# Mutating a nanobody against a Glycomyces cAMP-binding domain

The target is a Glycomyces protein annotated as the cAMP-binding domain of CRP or a regulatory subunit of cAMP-dependent protein kinases.

Target sequence: MDRYTSAENLLTDEERESLLPLSHPVTYPGGSVLVREGDSSTFVLYLRSGHIKAETSNPRAIVYIYSPGKIVGELAAITSARRTADLVALNGVEADLIPGDVWLDFLLKNRRATLAMFEHLANRIVSKDLSRPESVTSTEHKIAKGLLRLVAAGMGKPVEDGLRISGVTQRDIGSLSGLSRESAAVVLRMLRESNTVSTGRGHLTIHDLGAIEKLAQRNGPAPLAR

Starting nanobody (numbered sequentially, like the target): QVQLVESGGGLVQAGGSLRLSCAASGYTSSIYVMGWFRQAPGKEREGVAAMIDSTGTPLYADSVKGRFTISRDKGKNTVYLQMDSLKPEDTATYYCAAYLSGGGERIHWHWGQGTQVTVSS

The predicted pose of the binder on its target:
């Protein structure tokens, strides 16, 4: 069990194999809506490859990005409540669909997996509680944190001139960063003009990761641009 | 200046495996990213995999996802590339690369000498 990295698989290979006969392989192209907020479905997905955003509609916000090796959609299975967000594929997704009852039974019979799921959820709560209030931070800080969250989720790849993130729109970056589409566009334009990032068809490239990390660590309004 | 030394290249049949390693020396604790690029004859160098130092997050090119695994030696300045299910298209010179803080305004990769990987059909 790995308590210290978000990139590690939630389940052991043995646990995955035990669930495989009770699972259904599924694939989704990027942009596919897997469930909608308010749906009554309770299945979960074990994410083998690709990324899924959880996004609310009022207000529109990306509340989480699921990476390979994670269980997706777990809250509806545990609470028997309606889905609290849309689940949307950000890129090509391969997953194993596990019926909600099967998932709950597995957790009841597997202490290691139950503890791993609990710790995963607890870590999400702790990270949220340590976040600074958005009303006191600059828009540059918010965008920089959003970009770093995408990188931490494994959305990037190395390219000659930086780290390239594909499968997200400027609206997605805004939603992840807690900004309106218009505010996100302004900041992203400023970052392009400084050559800190560049954009192209369906992708954004970070050219200066150090600058992004420095912006993400600032507390309060950024100094005036020079 | 950081020095990057690759090892583990060689000749292998299609479907086989190789494990590359890269040891960094002379680096400070400010290495942001370490990873691997490759270049086939007549082609541009392309990114293969990278490891973000602060989070341990692996990043992969689409062409190698599910086949290649990047890892690092905990507490050391070494990264590895486990290459499984190799295809003739993976034949290339593989370069270790590192991005260090203070290398400039843009990502300025520092490169190793390269190690040859040849996958026979």
């Amino acid at each position: 069990m790995d308590r210290y990295t978000s990139a590690e698989n939630l389940l052991t290979d043995e646990e995955r194999e035990s669930l495989l006969p009770l699972s259904h392989p599924v694939t989704y192209p990027g942009g596919s809506v897997l469930v909608r907020e308010g749906d009554s479905s309770t299945f979960v997905l074990y994410l083998r490859s690709g990324h899924i955003k959880a996004e609310t509609s009022n207000p529109r916000a990306i509340v989480y990005i699921y990476s390979p090796g994670k269980i997706v959609g777990e809250l509806a299975a545990i609470t028997s409540a309606r889905r609290t967000a849309d689940l949307v594929a950000l890129n090509g997704v391969e997953a194993d669909l596990i019926p909600g009852d099967v998932w709950l039974d597995f957790l009841l019979k597997n202490r290691r997996a139950t503890l791993a799921m609990f710790e995963h959820l607890a870590n999400r709560i702790v990270s949220k509680d340590l976040s600074r209030p958005e009303s006191v931070t600059s828009t540059e800080h918010k965008i920089a944190k959003g970009l770093l969250r995408l990188v931490a989720a494994g959305m990037g790849k190395p390219v000659e001139d930086g780290l390239r993130i594909s499968g997200v729109t400027q609206r997605d970056i805004g939603s992840l960063s807690g900004l309106s589409r218009e505010s996100a566009a302004v900041v992203l334009r400023m970052l392009r003009e400084s050559n800190t990032v560049s954009t192209g068809r369906g992708h954004l490239t970070i050219h200066d990761l150090g600058a992004i990390e420095k912006l993400a660590q600032r507390n309060g309004p950024a100094p005036l641009a020079r | 200046q950081v020095q990057l030394v690759e090892s583990g290249g060689g000749l292998v049949q299609a479907g086989g495996s190789l494990r590359l390693s890269c040891a960094a020396s002379g680096y400070t604790s400010s290495i942001y990213v370490m990873g691997w690029f490759r270049q086939a004859p007549g082609k541009e160098r392309e990114g293969v995999a990278a490891m973000i130092d602060s989070t341990g997050t692996p990043l992969y090119a689409d062409s190698v996802k599910g086949r290649f695994t990047i890892s690092r030696d905990k507490g050391k300045n070494t990264v590895y590339l486990q290459m499984d299910s190799l295809k003739p298209e993976d034949t290339a010179t593989y370069y270790c690369a590192a991005y260090l803080s203070g290398g400039g305004e843009r990502i300025h990769w520092h490169w190793g000498q390269g190690t040859q990987v040849t996958v026979s059909s």

All structures and binding effects described here are computed, not measured.

Candidate 1. Pro58Gly, Tyr99Phe, Arg106Leu and Ile107Pro together are predicted to diminish binding sharply. In CDR3, Arg106 forms a salt bridge with target Asp161, which leucine cannot replace. Ile107 makes a backbone hydrogen bond with target His207, whereas proline, which has no amide hydrogen, rests against target Asp208. Phe99 gains packing on the target's Gly162 and His207, but framework Trp111 leaves target Glu160. The losses seem to outweigh the gain, and the starting design remains the current lead.

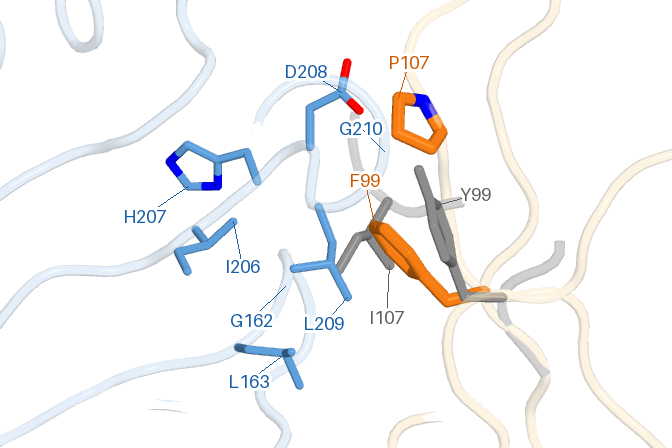
Ile107Pro and Tyr99Phe near target Gly162, His207 and Asp208, with old side chains gray, new ones orange and target residues blue. Dashes in these pictures mark polar contacts in a single prediction; the text goes by what most predictions agree on, which may be fewer bonds.

Candidate 2. With Leu59Gln and Glu105His, predicted binding is reduced. Leu59 in CDR2 lies against the target's Gly154, Gly156 and Leu163. Glutamine adds hydrogen bonds to the target backbone at Val151, Met155 and Gly156 but gives up Leu163, while His105 in CDR3 picks up target Asn195. The new hydrogen bonds may not repay the cost of pulling a polar side chain out of water. Neither mutation is kept.

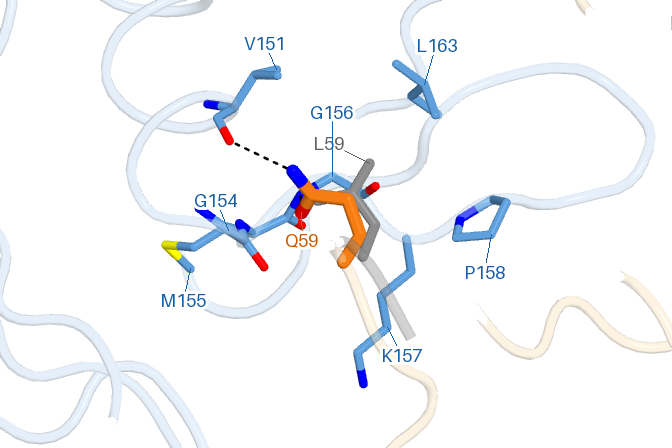
Leu59Gln beside target Val151, Gly154, Met155, Gly156 and Leu163.

Candidate 3. The combination of Thr57Tyr, Gly104Tyr and Ile107Val is predicted to bind far worse. In the current lead, Thr57 hydrogen-bonds to the backbone of target Ala152, and Gly104 just brushes target Asp208. Large rings may not fit at these positions, but the candidate has no reliable placement on the target, so contacts cannot confirm this. It is dropped.

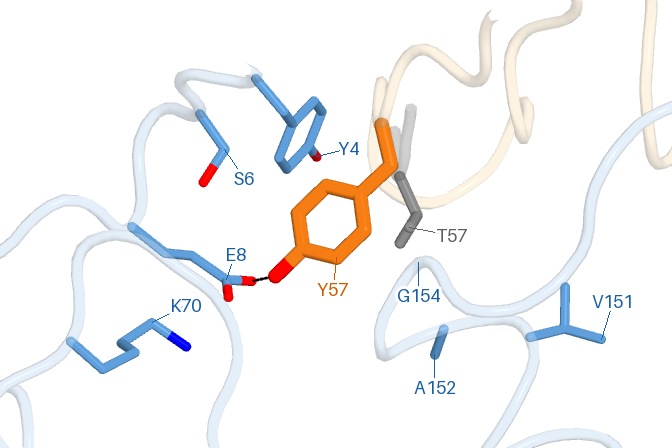
Thr57Tyr near target Val151, Ala152 and Gly154.

Candidate 4. Val33Leu, Pro58Asp and Leu59Ile make the modelled interaction much weaker. Again no trustworthy complex emerges. Val33 and Pro58 sit at the fringe of the interface, while Leu59 packs directly on the target. Branching closer to the backbone at 59, or losing proline's rigidity at 58, could disturb CDR2, but the cause is unresolved. The current lead stands.

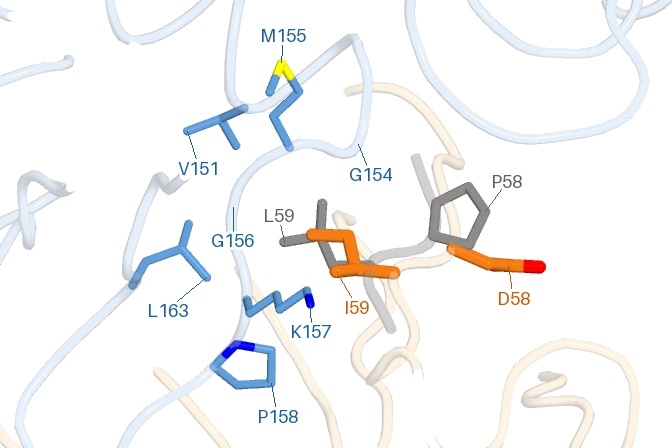
Leu59Ile and Pro58Asp near target Gly154, Gly156 and Leu163.

Candidate 5. Val33Ala and Ile107Pro are predicted to boost binding. Ala33 in CDR1 gives up valine's faint contact with target Leu163 and Leu209, and Pro107 again settles on target Asp208. The nanobody's Tyr99 now packs on target Gly162 and hydrogen-bonds to the backbone of target His207, the residue Ile107 used to hold. This rearrangement apparently makes up for losses that include Arg106's salt bridge. It also shows that neither Pro107 nor the loss of that bridge is necessarily harmful. This candidate becomes the current lead.

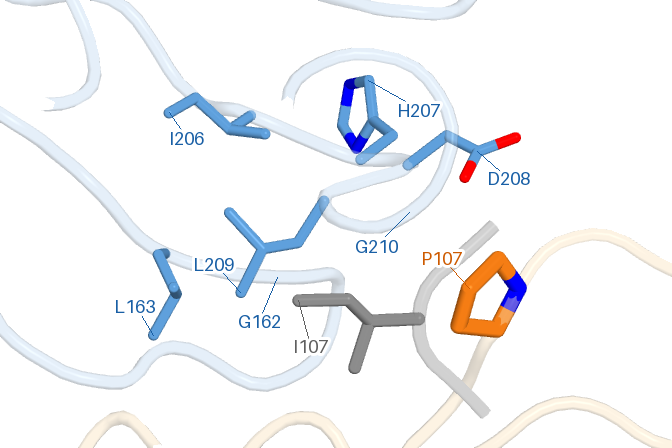
Ile107Pro beside target Gly162, His207 and Asp208.

Candidate 6. After Gly56Thr and Pro58Tyr, the modelled interface deteriorates. Position 56 makes no lasting contact either way. Tyr58 reaches target Glu8, and neighbouring Thr57 moves its hydrogen bond from the backbone of target Ala152 to that of Val151. These changes explain little, though replacing both a glycine and a proline may alter the shape of CDR2. Both mutations are discarded.

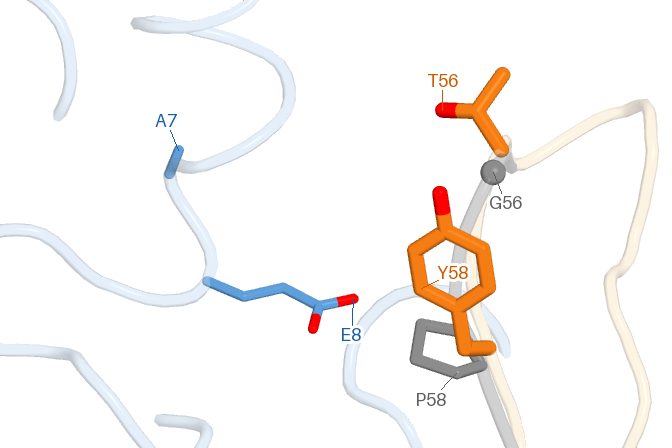
Pro58Tyr and Gly56Thr with target Ala7 and Glu8.

Candidate 7. Thr57Ile, Leu59Trp and Tyr99Phe greatly reduce predicted binding. The mutations remove the hydroxyls of Thr57 and Tyr99, which hydrogen-bond to the target backbone at Ala152 and His207, and add bulk beside target Gly154 and Gly156. With no convincing docked structure, the effect cannot be traced to any one of them. Candidate 5 stays the current lead.

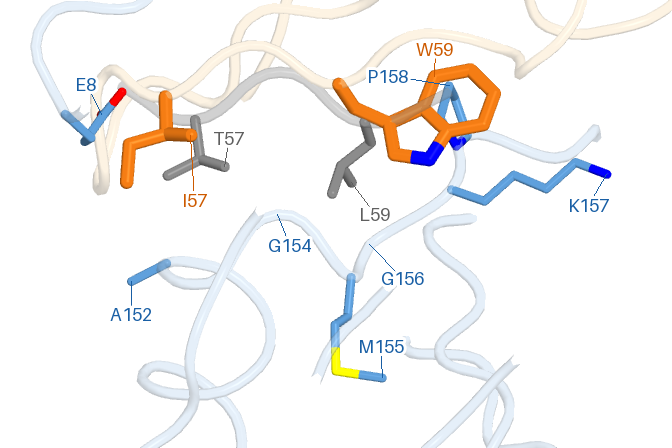
Leu59Trp and Thr57Ile near target Ala152, Gly154, Gly156 and Pro158.

Candidate 8. For Ile52Met with Arg106Gln, the modelled interaction gets weaker. Met52 in CDR2 keeps isoleucine's contacts with target Val151 and Leu163 and adds Leu209. Gln106 keeps arginine's contacts with target Asn195, His207 and Asp208, with extra hydrogen bonding to Asn195. The contacts do not account for the result, although losing a positive charge beside an aspartate could contribute. The pair is not carried forward.

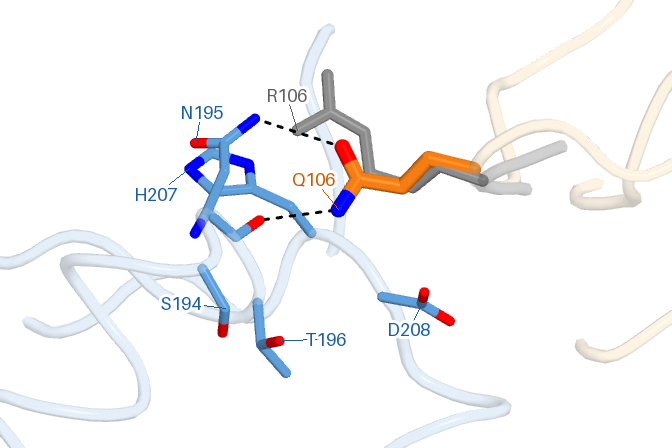
Arg106Gln beside target Asn195, His207 and Asp208.

Candidate 9. With Tyr32Ser, Leu59Trp, Tyr99Phe and His108Gly, predicted binding is improved. The nanobody shifts on the target. Trp59 lies against the target strand at Lys157 and Pro158, and Phe99 trades tyrosine's hydrogen bond for broad packing on target Gly162, His207, Asp208 and Leu209. Ser32 hydrogen-bonds to target Glu213 and Ser101 to target Asp208, while Thr57 loses its bond to target Ala152. Trp59 and Phe99 also appeared in candidate 7, so their value seems to depend on their neighbours, with Gly108 perhaps letting CDR3 adjust. All four mutations enter the current lead.

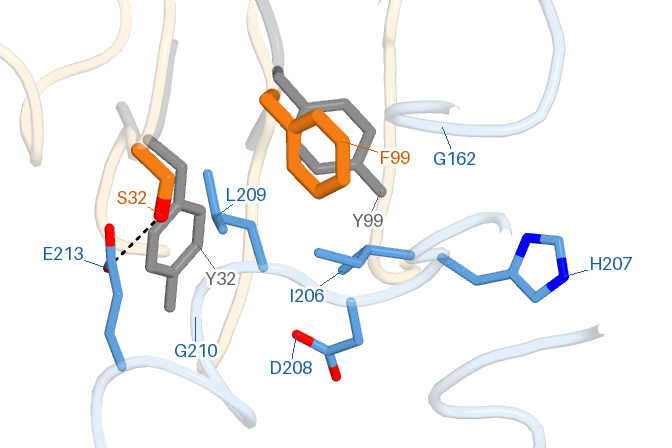
Tyr99Phe and Tyr32Ser with target Gly162, His207, Asp208, Leu209 and Glu213.

Candidate 10. Ser32Gly, Thr55Ser and Gly108Lys are predicted to diminish binding substantially. Gly32 has no side chain to hydrogen-bond with target Glu213 and only grazes Leu209. Ser55 in CDR2, lacking threonine's methyl group, keeps target Ala152 but loses Val151. Lys108 finds no steady partner, and Ser101 lets go of target Asp208. Thinning several contacts at once probably explains the drop, and candidate 9 remains the current lead.

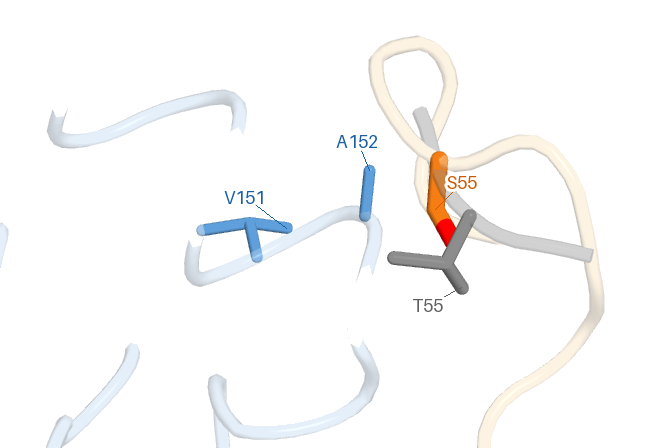
Thr55Ser beside target Val151 and Ala152.

Candidate 11. Ser32Tyr, Ile52Thr and Thr57Ile make the modelled interaction stronger. The restored Tyr32 covers Leu209, Gly210 and Glu213 on a target helix. Thr57 had drifted almost out of contact, but Ile57 packs on target Ala153 and Gly154 and forms a backbone-to-backbone hydrogen bond with Ala152. Thr52 largely withdraws from target Val151 and Leu163, while the nanobody's Trp109 gains Leu163. The smaller residue at 52 may let CDR2 seat differently, which could help explain why Ile57 is accepted here but not in candidate 7. This is the new current lead.

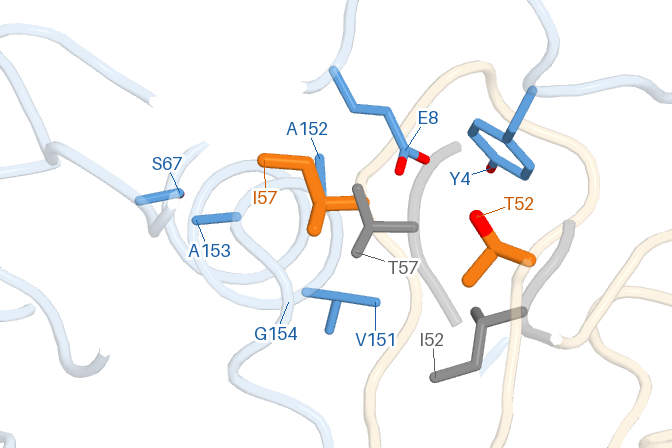
Thr57Ile and Ile52Thr near target Val151, Ala152, Ala153 and Gly154.

Candidate 12. Thr52Ser, Ile57Asn, Pro58Leu and Pro107Ser yield a nanobody predicted to bind much worse. The mutations put polar side chains where Ile57 packs on target Ala153 and Pro107 on target Asp208, and remove a rigid proline from both CDR2 and CDR3. Poorer packing and looser loops are plausible causes, but there is no dependable bound structure to check. None is retained.

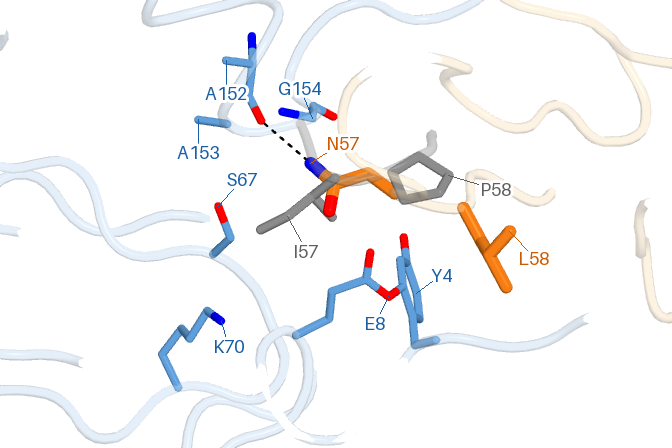
Ile57Asn and Pro58Leu near target Ala152, Ala153 and Gly154.

Candidate 13. When Met51Gln, Ile57Val, Phe99Thr and Gly108Gln are combined, the modelled interface deteriorates. Position 51 stays off the target, and Val57 preserves isoleucine's contacts while adding target Ser67. Thr99, however, keeps only a faint touch on target Leu209. The nanobody shifts, Gln108 takes up target His207 and Asp208, and Ser101 and Pro107 both lose Asp208. Glutamine seems an incomplete substitute for the missing ring, and the current lead is unchanged.

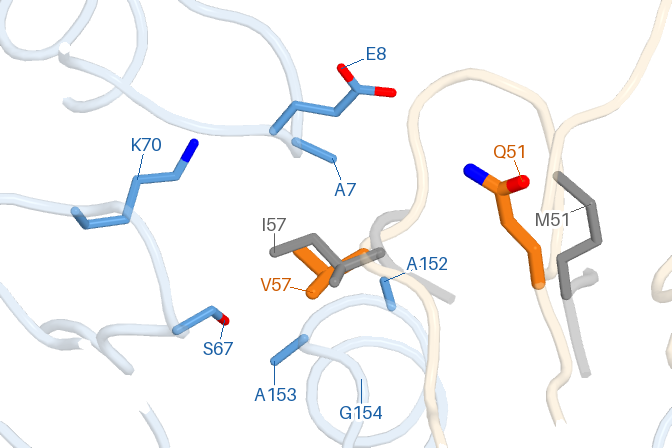
Ile57Val and Met51Gln with target Ser67, Ala152, Ala153 and Gly154.

Candidate 14. With Ser54Ala and Phe99Leu, predicted binding is greatly reduced. Position 54 in CDR2 goes from no steady contact to grazing target Tyr4. Leu99 packs on target Leu163 and Leu209 but abandons Gly162, His207 and Asp208. That makes position 99 the likelier cause and, with candidate 13, suggests that it needs the reach and flat face of a ring. The pair is set aside.

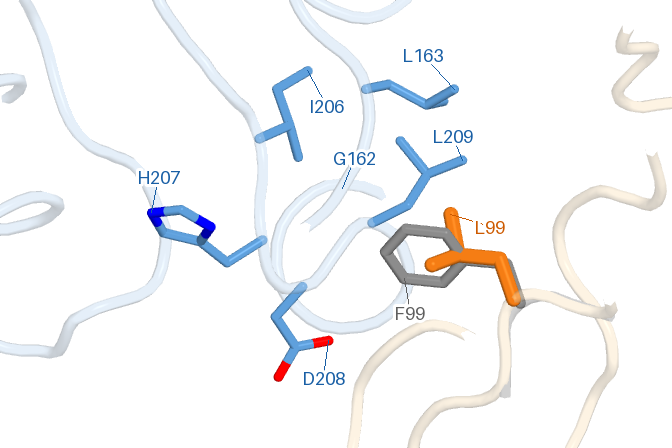
Phe99Leu among target Gly162, Leu163, His207, Asp208 and Leu209.

The best design overall is candidate 11, which is predicted to bind far better than the starting nanobody and has a confidently modelled interface. It carries Val33Ala, Ile52Thr, Thr57Ile, Leu59Trp, Tyr99Phe, Ile107Pro and His108Gly.

Final sequence: QVQLVESGGGLVQAGGSLRLSCAASGYTSSIYAMGWFRQAPGKEREGVAAMTDSTGIPWYADSVKGRFTISRDKGKNTVYLQMDSLKPEDTATYYCAAFLSGGGERPGWHWGQGTQVTVSS

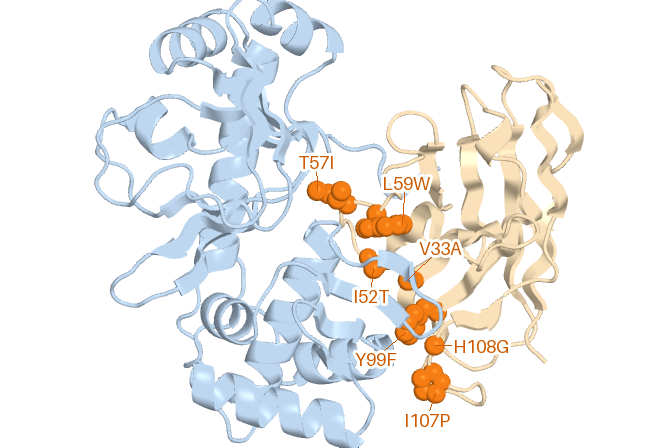
The final complex, with the target pale blue, the nanobody pale orange and side chains that differ from the start as orange spheres.

Against this target, the predictions favor covering its exposed backbone and small residues with aromatic and hydrophobic side chains. In the nanobody, that means Phe99 across target Gly162 and His207 to Leu209, Tyr32 on the helix from Leu209 to Glu213, and Trp59 along Gly156 to Pro158. A branched hydrophobic residue at 57 suits target Ala153 and Gly154, with its backbone bonded to Ala152. Pro107 and the hydroxyl of Ser101 hold target Asp208. Phe37, Ala50 and Trp109 gather around target Pro158, while framework Arg45 forms a salt bridge with target Glu160 and Trp111 packs against that glutamate. These last five residues were never mutated, so their importance is inferred from contacts alone.

The predictions argue against a non-aromatic residue at 99, against stripping the side chain from 32, and against trading packing at 57 or 59 for polar groups. Every candidate that replaces Pro58, or puts a long side chain in place of Gly108, is also predicted to bind worse. Because no mutation was tried alone, these preferences hold best as a combination: small residues at 33, 52 and 108 accompany the larger ones that carry the interface, and may give them room to fit.